# Minibinder variants against a HEAT repeat protein from Desulfobacterales

Target, a HEAT repeat domain-containing protein (possibly a single domain of it): MSGLRKLKNEVYTLLARDDGKSFPDEILGYNLKRVVNPLISYIQSCDEHIRARAVVSLGQVVATLADRDMESARVVMRRLMWSLNDESGGIGWGAPESMGEIMAVHGGLAREFHRILISYVDSEGNYLEYEPLRQGAVKGLKRLFAAQPLIMAPYTHLLGTF

Starting minibinder, 64 residues: MSRALREVMRKIVASYRTGQPDPELVAALRREGFSDEEIAEIIEKKGAHFSGYTDEELERYFAR

Predicted complex (target, then binder):
Amino acid sequence: MSGLRKLKNEVYTLLARDDGKSFPDEILGYNLKRVVNPLISYIQSCDEHIRARAVVSLGQVVATLADRDMESARVVMRRLMWSLNDESGGIGWGAPESMGEIMAVHGGLAREFHRILISYVDSEGNYLEYEPLRQGAVKGLKRLFAAQPLIMAPYTHLLGTF
Amino acid sequence: MSRALREVMRKIVASYRTGQPDPELVAALRREGFSDEEIAEIIEKKGAHFSGYTDEELERYFAR
């Protein structure tokens, strides 16, 4: 079994546990740059338990990367944004919600990227036409407003529009 | 919606209504990187937007 497939299987096993936690702490013991790839795969999962825990795990991993090497975290944010681009060939499942979770746990990333997430629900911005994907952006925004109220203060009038 | 968001918004509305910016709110916004001009604009625009809400209406809005 290749090292990449072994890592993906190990991450799945951690995400699949029914341990009553929002994410498995053991994820943070891995090489953080390498564990991003399987997590991006699992934010797209049809299994809600796997998907929800992958979103929270990705938030923790990227926030930790940002504390150590901000550019590595920016790369992940740009990958999530790219997955929403029509040219990527994918729908981008879990990407807007994950951006919201990442920014909720890391204020520096929130300062840089919050306007992008807002733009996904703005008819004059980068509005996500596919409603289930746009509802992921709404969920991410609600998470972000709750966690970063100072950064998001200029936009609180939008909460009534979702 | 979080208690933190409700507290920030109460301070913004109160700052607007009294004309006296809350010093803890201003210090917190400065730490987040907002200029004094941006802080004044936040208080003015968000304060004005929510100034017509009763306390009960504000509670419901930010409990969503």

The site lay mainly between target Phe145 and Gly160, with Arg111 alongside. It offered a nonpolar patch at Pro149, Leu150 and Ile151, a loop at Pro154 and Tyr155, and a helical stretch containing Thr156, His157 and Leu159. The binder met it with four helices and nearby loop residues.

All structures and binding effects described here were computed, and none was measured. Each variant was made from the current lead, the best design up to that point, beginning with the starting sequence. Every change was to the binder.

## 1. Glu32→Leu

The Glu32→Leu form was predicted to grip the target far less tightly than the starting design. Glu32, in helix 2, had formed a salt bridge with target Arg111 and lain against Leu150 and Ile151. Leucine kept the nonpolar contacts but had only a backbone hydrogen bond to the arginine, and binder Phe50 lost touch with target His157. A purely hydrocarbon side chain probably sat poorly beside the charged arginine. The change was dropped.

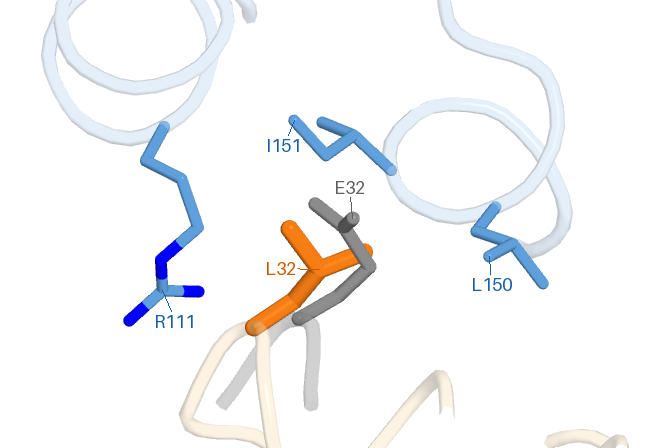
Glu32→Leu beside target Arg111, Leu150 and Ile151, with the old side chain gray, the new one orange and target residues blue. Throughout, dashed lines are the polar contacts of just the one model drawn; the text follows the consensus of the predictions, so the two can differ.

## 2. Ile42→Val

Entry note: the Ile42→Val variant was predicted to bind more tightly than the current lead. Both side chains, in helix 3, rested on target Pro154, while binder Phe34 gained a contact with target Leu150. Valine is one carbon smaller than isoleucine but similarly branched, so the trim may have let neighbouring residues settle closer to the target. Val42 was carried forward.

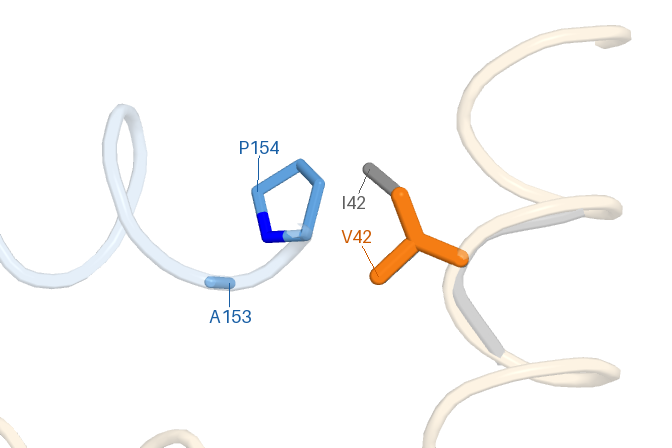
Ile42→Val near target Ala153 and Pro154.

## 3. Leu29→Phe and Lys46→Gln

Together, Leu29→Phe and Lys46→Gln rendered the binder more potent in the predictions. In helix 2, Phe29 kept leucine's contact with target Leu150 and extended to Ala153, which binder Val42 now touched too. In helix 3, Lys46 had hydrogen-bonded to target His157 and the Pro154 backbone. Gln46 retained these bonds and added one to the His157 backbone, though it no longer packed against that residue.

A larger nonpolar surface and an amide able to both donate and accept hydrogen bonds were each plausible advantages, but their effects could not be separated. Both changes entered the lead.

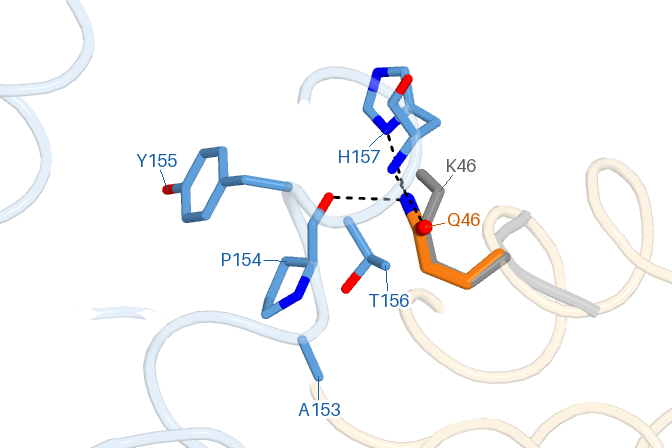
Lys46→Gln with target Ala153, Pro154, Tyr155, Thr156 and His157.

## 4. Glu32→Asn

Against the current lead, Glu32→Asn roughly tied on predicted affinity. The shorter side chain still touched target Leu150 but no longer reached Ile151. In this lead's model, Glu32 had shown no steady salt bridge to target Arg111. Taken with the leucine result, this suggested that polarity mattered more here than negative charge. Glu32 stayed.

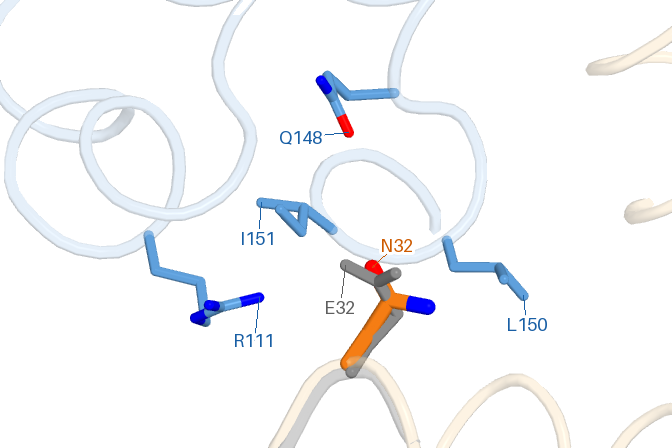
Glu32→Asn among target Arg111, Gln148, Leu150 and Ile151.

## 5. Met1→Ile and Arg64→His

Predicted affinity class for Met1→Ile with Arg64→His: essentially unaltered. At the binder's N-terminus, Ile1 touched target Leu159, where methionine had made no lasting contact. At the C-terminus, histidine gave up arginine's packing and backbone hydrogen bond with target Gly160. Binder Gln46 also picked up target Ala153. The gains and losses may have cancelled, or the chain ends may have mattered little. Neither change was kept.

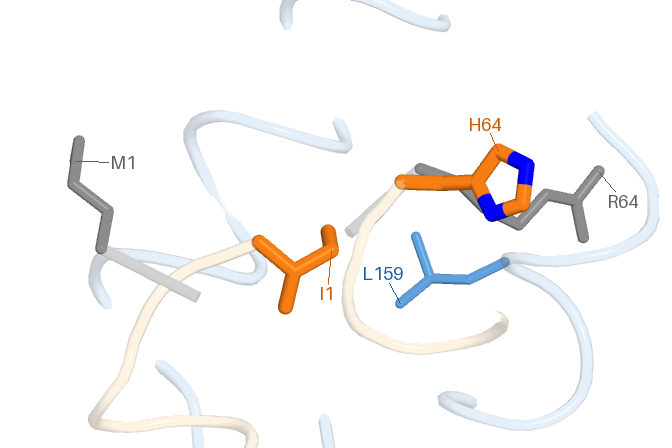
Met1→Ile and Arg64→His, with target Leu159 drawn and the old binder laid onto the new pose.

## 6. Ala28→Gly

The Ala28→Gly form was expected to hold the target about as tightly as the current lead. The alanine methyl in helix 2 had rested on target Leu150, which glycine only grazed. That small contact appeared dispensable, perhaps because several other binder residues covered the same leucine. Ala28 was retained.

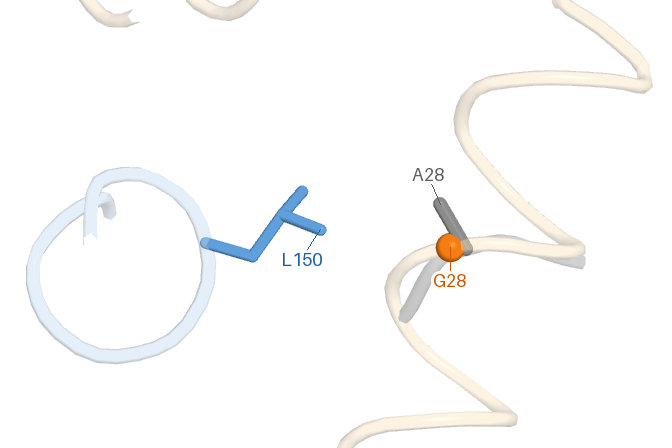
Ala28→Gly next to target Leu150.

## 7. Leu5→Asp

Entry note: the Leu5→Asp variant bound about as tightly as the current lead in the calculation. Leu5, in helix 1, had lain against target Phe145 and Pro149, whereas aspartate touched Ala146 instead. Trading hydrophobic packing for a charge often carries a cost, and the contacts did not explain its absence here. The lead kept Leu5.

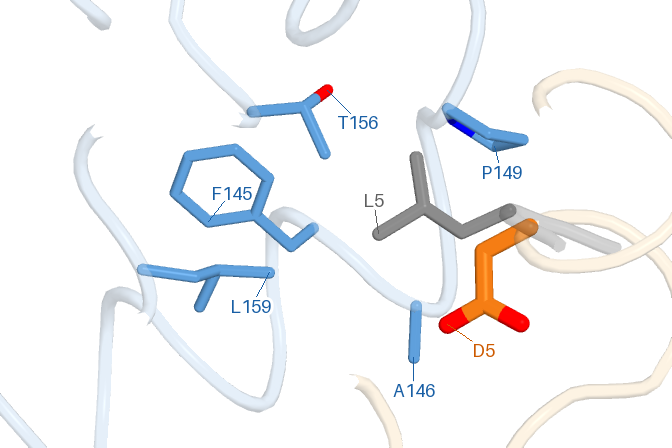
Leu5→Asp with target Phe145, Ala146, Pro149, Thr156 and Leu159.

## 8. Phe34→Leu

Phe34→Leu rendered the binder less potent, according to the prediction. From the loop after helix 2, the phenyl ring had spanned target Leu150, Ile151 and Pro154. Leucine made no persistent contact with the target. Binder Glu32 also lost target Ile151, and binder Val42 lost target Ala153. The patch seemed to need the ring's reach and broad face as well as its hydrophobicity. Phe34 stayed.

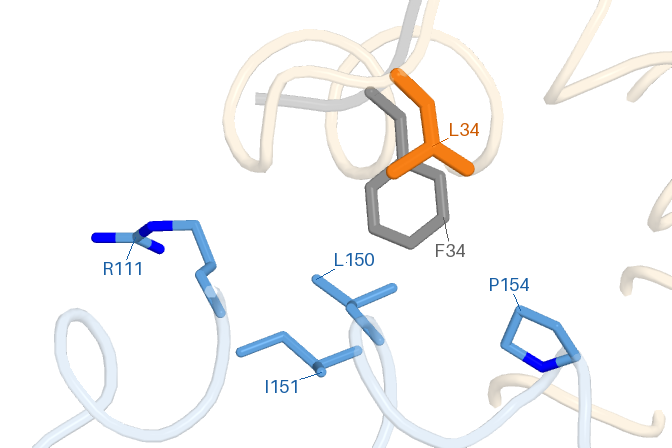
Phe34→Leu facing target Arg111, Leu150, Ile151 and Pro154.

## 9. Ala4→Trp and Phe29→Tyr

Against the current lead, the variant with Ala4→Trp and Phe29→Tyr lost on computed affinity. Trp4, in helix 1, packed against target Pro149, which alanine had only brushed. Tyr29 stayed on target Leu150 and hydrogen-bonded to its backbone, but left Ala153. Binder Gln46 gained that alanine, while binder Glu32 and Phe34 both came away from target Leu150, and Glu32 from Ile151 too.

Either the bulky indole or the added hydroxyl could have disturbed the fit around the nonpolar patch. Neither was tested alone, and both were discarded.

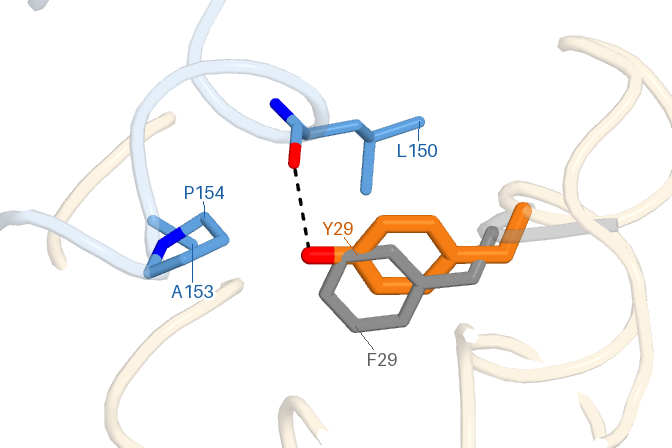
Phe29→Tyr beside target Leu150, Ala153 and Pro154.

## 10. Gln46→Asn

Predicted affinity class for Gln46→Asn: compromised. Glutamine had hydrogen-bonded to target Pro154 and His157. Asparagine, one methylene shorter, bonded to the backbone of Ala153 and Pro154 and no longer reached His157. Binder Phe50 lost that histidine as well, and binder Val42 lost target Ala153. The amide evidently needed the longer side chain to bridge this stretch, so Gln46 remained.

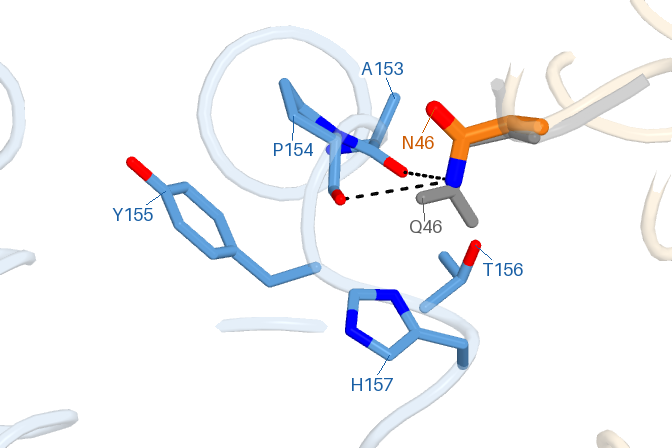
Gln46→Asn along target Ala153 through His157.

## 11. Gln46→Phe

The Gln46→Phe form was predicted to grip the target far less tightly. No reliable binding arrangement emerged, so the ring's contacts could not be assigned. Phenylalanine's side chain could not replace glutamine's hydrogen bonds to target Pro154 and His157, and its bulk may have crowded the backbone there. The lead was unchanged.

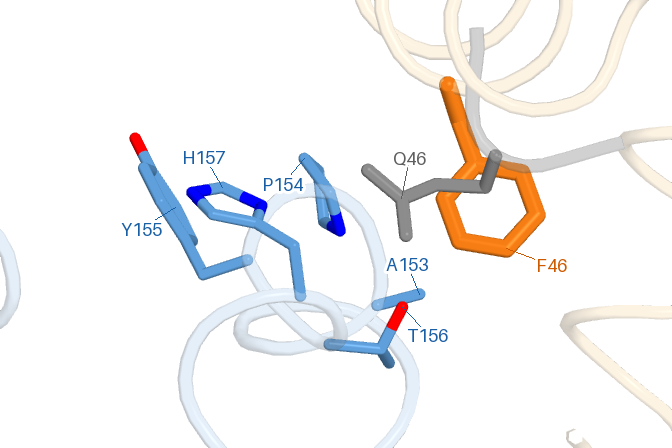
Gln46→Phe with target Ala153 through His157.

## 12. Gly33→Gln

Entry note: the Gly33→Gln variant was modelled as binding about as tightly as the current lead. In the loop after helix 2, glycine had made a backbone hydrogen bond to target Arg111. Glutamine packed against the arginine instead. The exchange looked even, suggesting room for a polar side chain here. It was not adopted.

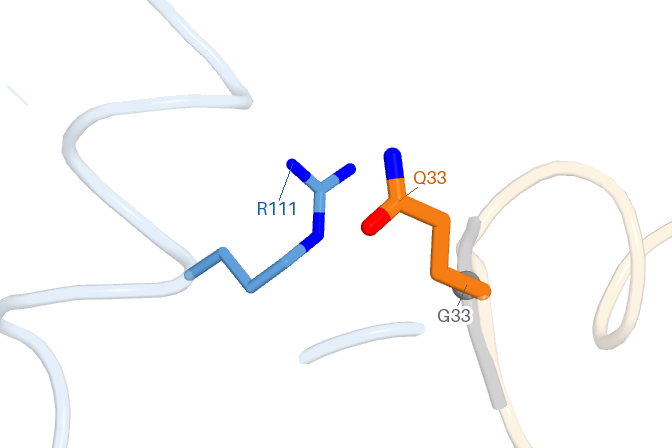
Gly33→Gln beside target Arg111.

## 13. Val8→Asp

Val8→Asp left the binder less potent than the current lead in the predictions. Valine, in helix 1, had sat against target Pro149 and Leu150, and aspartate scarcely met either. Binder Ala28 also lost target Leu150, although binder Gln46 gained packing with target His157. A carboxylate was probably costly against these nonpolar side chains, which could not compensate it for lost water. Val8 was retained.

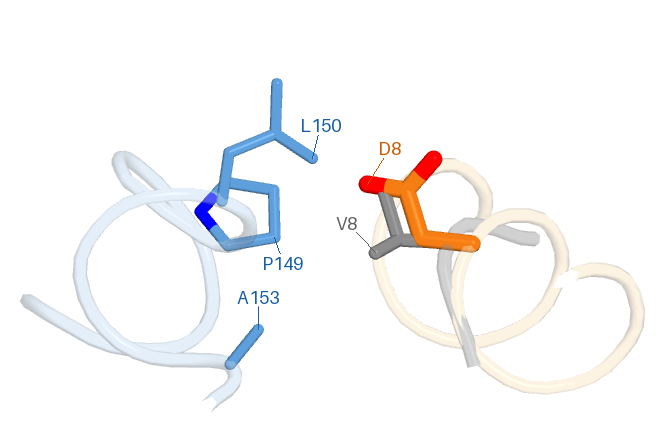
Val8→Asp near target Pro149, Leu150 and Ala153.

## 14. Arg6→Tyr

Against the current lead, Arg6→Tyr won on predicted affinity. Neither side chain at this helix 1 position made steady contact with the target. Elsewhere, binder Met1 came against target Lys142, and binder Gln46 added a hydrogen bond to target Thr156. Binder Tyr61 lost its bonds to the target backbone at Thr156, His157 and Leu159. These shifts did not clearly explain the gain, which may have arisen indirectly through the binder's own packing or charge. Tyr6 was carried forward.

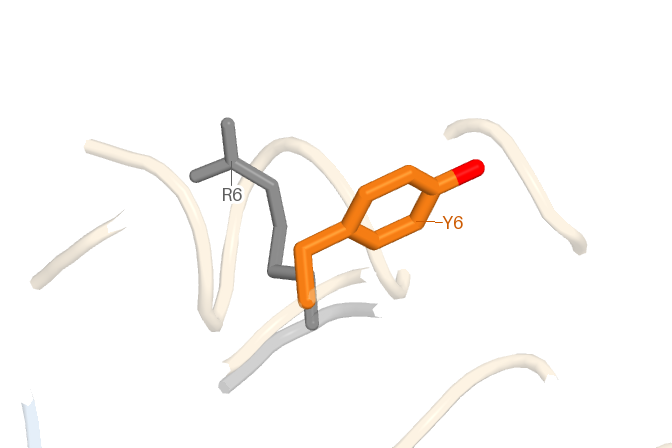
Arg6→Tyr, with no target residue close enough to be drawn.

## 15. Met9→Ala

Predicted affinity class for Met9→Ala: compromised. Methionine had reached from helix 1 to target Thr156, and alanine fell short of the target. Binder Met1 lost target Lys142. Binder Tyr61 recovered its bonds to the target backbone at Thr156, His157 and Leu159, but these apparently did not make up for the missing packing. Met9 stayed.

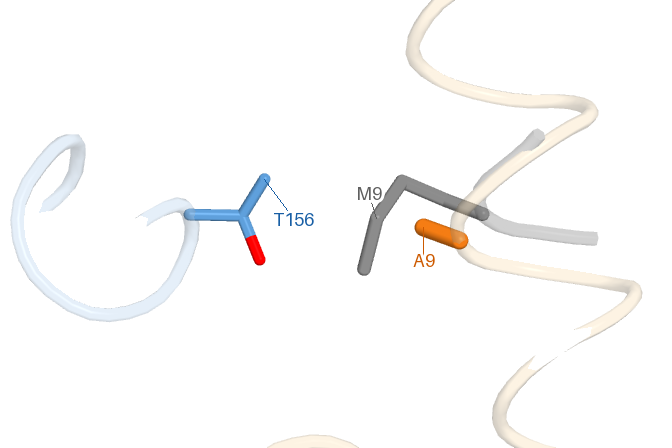
Met9→Ala opposite target Thr156.

## 16. Ile12→Glu and Gln46→His

The form carrying Ile12→Glu and Gln46→His was computed to hold the target far less tightly, and its placement was too uncertain to read contacts from. Ile12, in helix 1, had only skimmed target Ala153, while Gln46 had hydrogen-bonded to target Pro154, Thr156 and His157. Glutamate may have put a charge into a nonpolar environment, and histidine's rigid ring may have missed glutamine's partners. The loss could not be assigned to either change, and both were dropped.

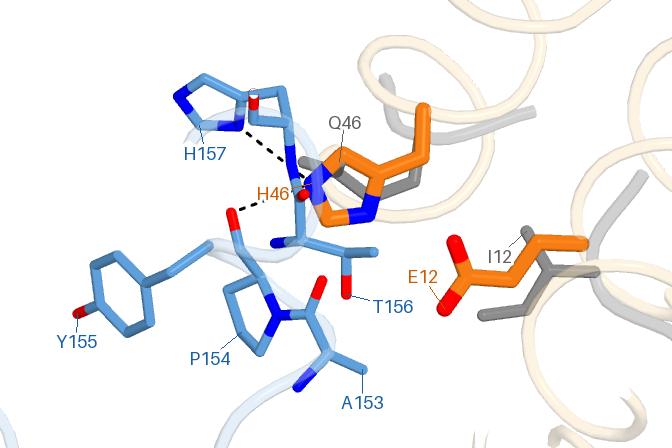
Gln46→His and Ile12→Glu with target Ala153 through His157.

## 17. Phe29→Met

Entry note: the Phe29→Met variant was predicted to bind about as tightly as the current lead. Phenylalanine had covered target Leu150 and Ala153, whereas methionine made only glancing contact with Leu150. The ring therefore seemed inessential, and a flexible nonpolar side chain appeared to suffice. Phe29 was kept.

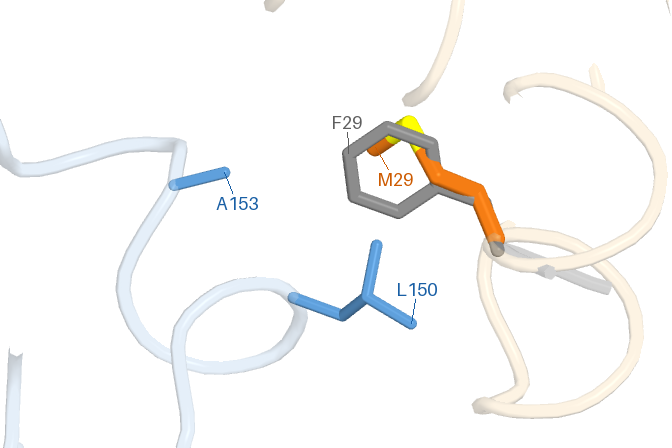
Phe29→Met near target Leu150 and Ala153.

## Final design

The best design overall was variant 14, with the sequence: MSRALYEVMRKIVASYRTGQPDPELVAAFRREGFSDEEIAEVIEKQGAHFSGYTDEELERYFAR

It carried Arg6→Tyr, Leu29→Phe, Ile42→Val and Lys46→Gln. Its predicted binding was far better than that of the starting design, and its interface was modelled with confidence.

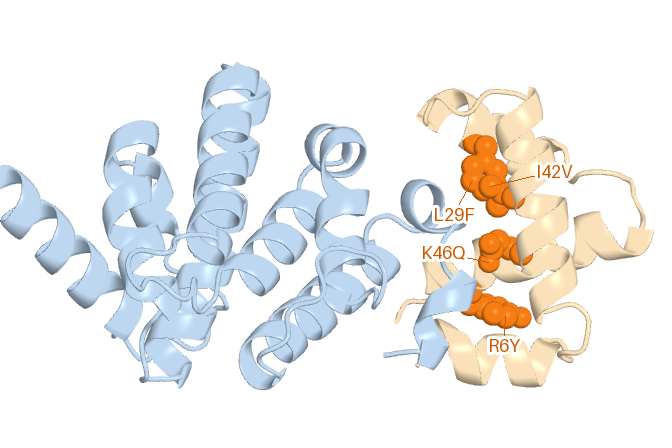
The final complex, with the target pale blue, the binder pale orange and side chains that differ from the start as orange spheres.

## What this target wanted from a binder

The predictions favored nonpolar cover over target Pro149, Leu150, Ile151 and Pro154. On the binder, that meant a hydrophobic residue at position 8, an aromatic ring at 34 and the compact valine at 42, with phenylalanine or methionine at 29. Binder Met9 supplied the length to reach target Thr156.

They also favored a long, flexible, polar side chain at binder position 46, where glutamine hydrogen-bonded to target Pro154, Thr156 and His157. Binder position 32, beside target Arg111, suited a polar residue, either glutamate or asparagine. Tyrosine was preferred to arginine at binder position 6 despite lying off the interface.

Binder positions 5, 28 and 33 tolerated the changes tried, as did the two termini when changed together. Binder Ser2, His49, Phe50, Tyr61 and Phe62 touched the target but were never varied, so their importance remained untested.

The predictions argued most strongly against leucine at binder position 32 and phenylalanine at 46. They also disfavored a carboxylate at 8 and smaller side chains at 9, 34 and 46.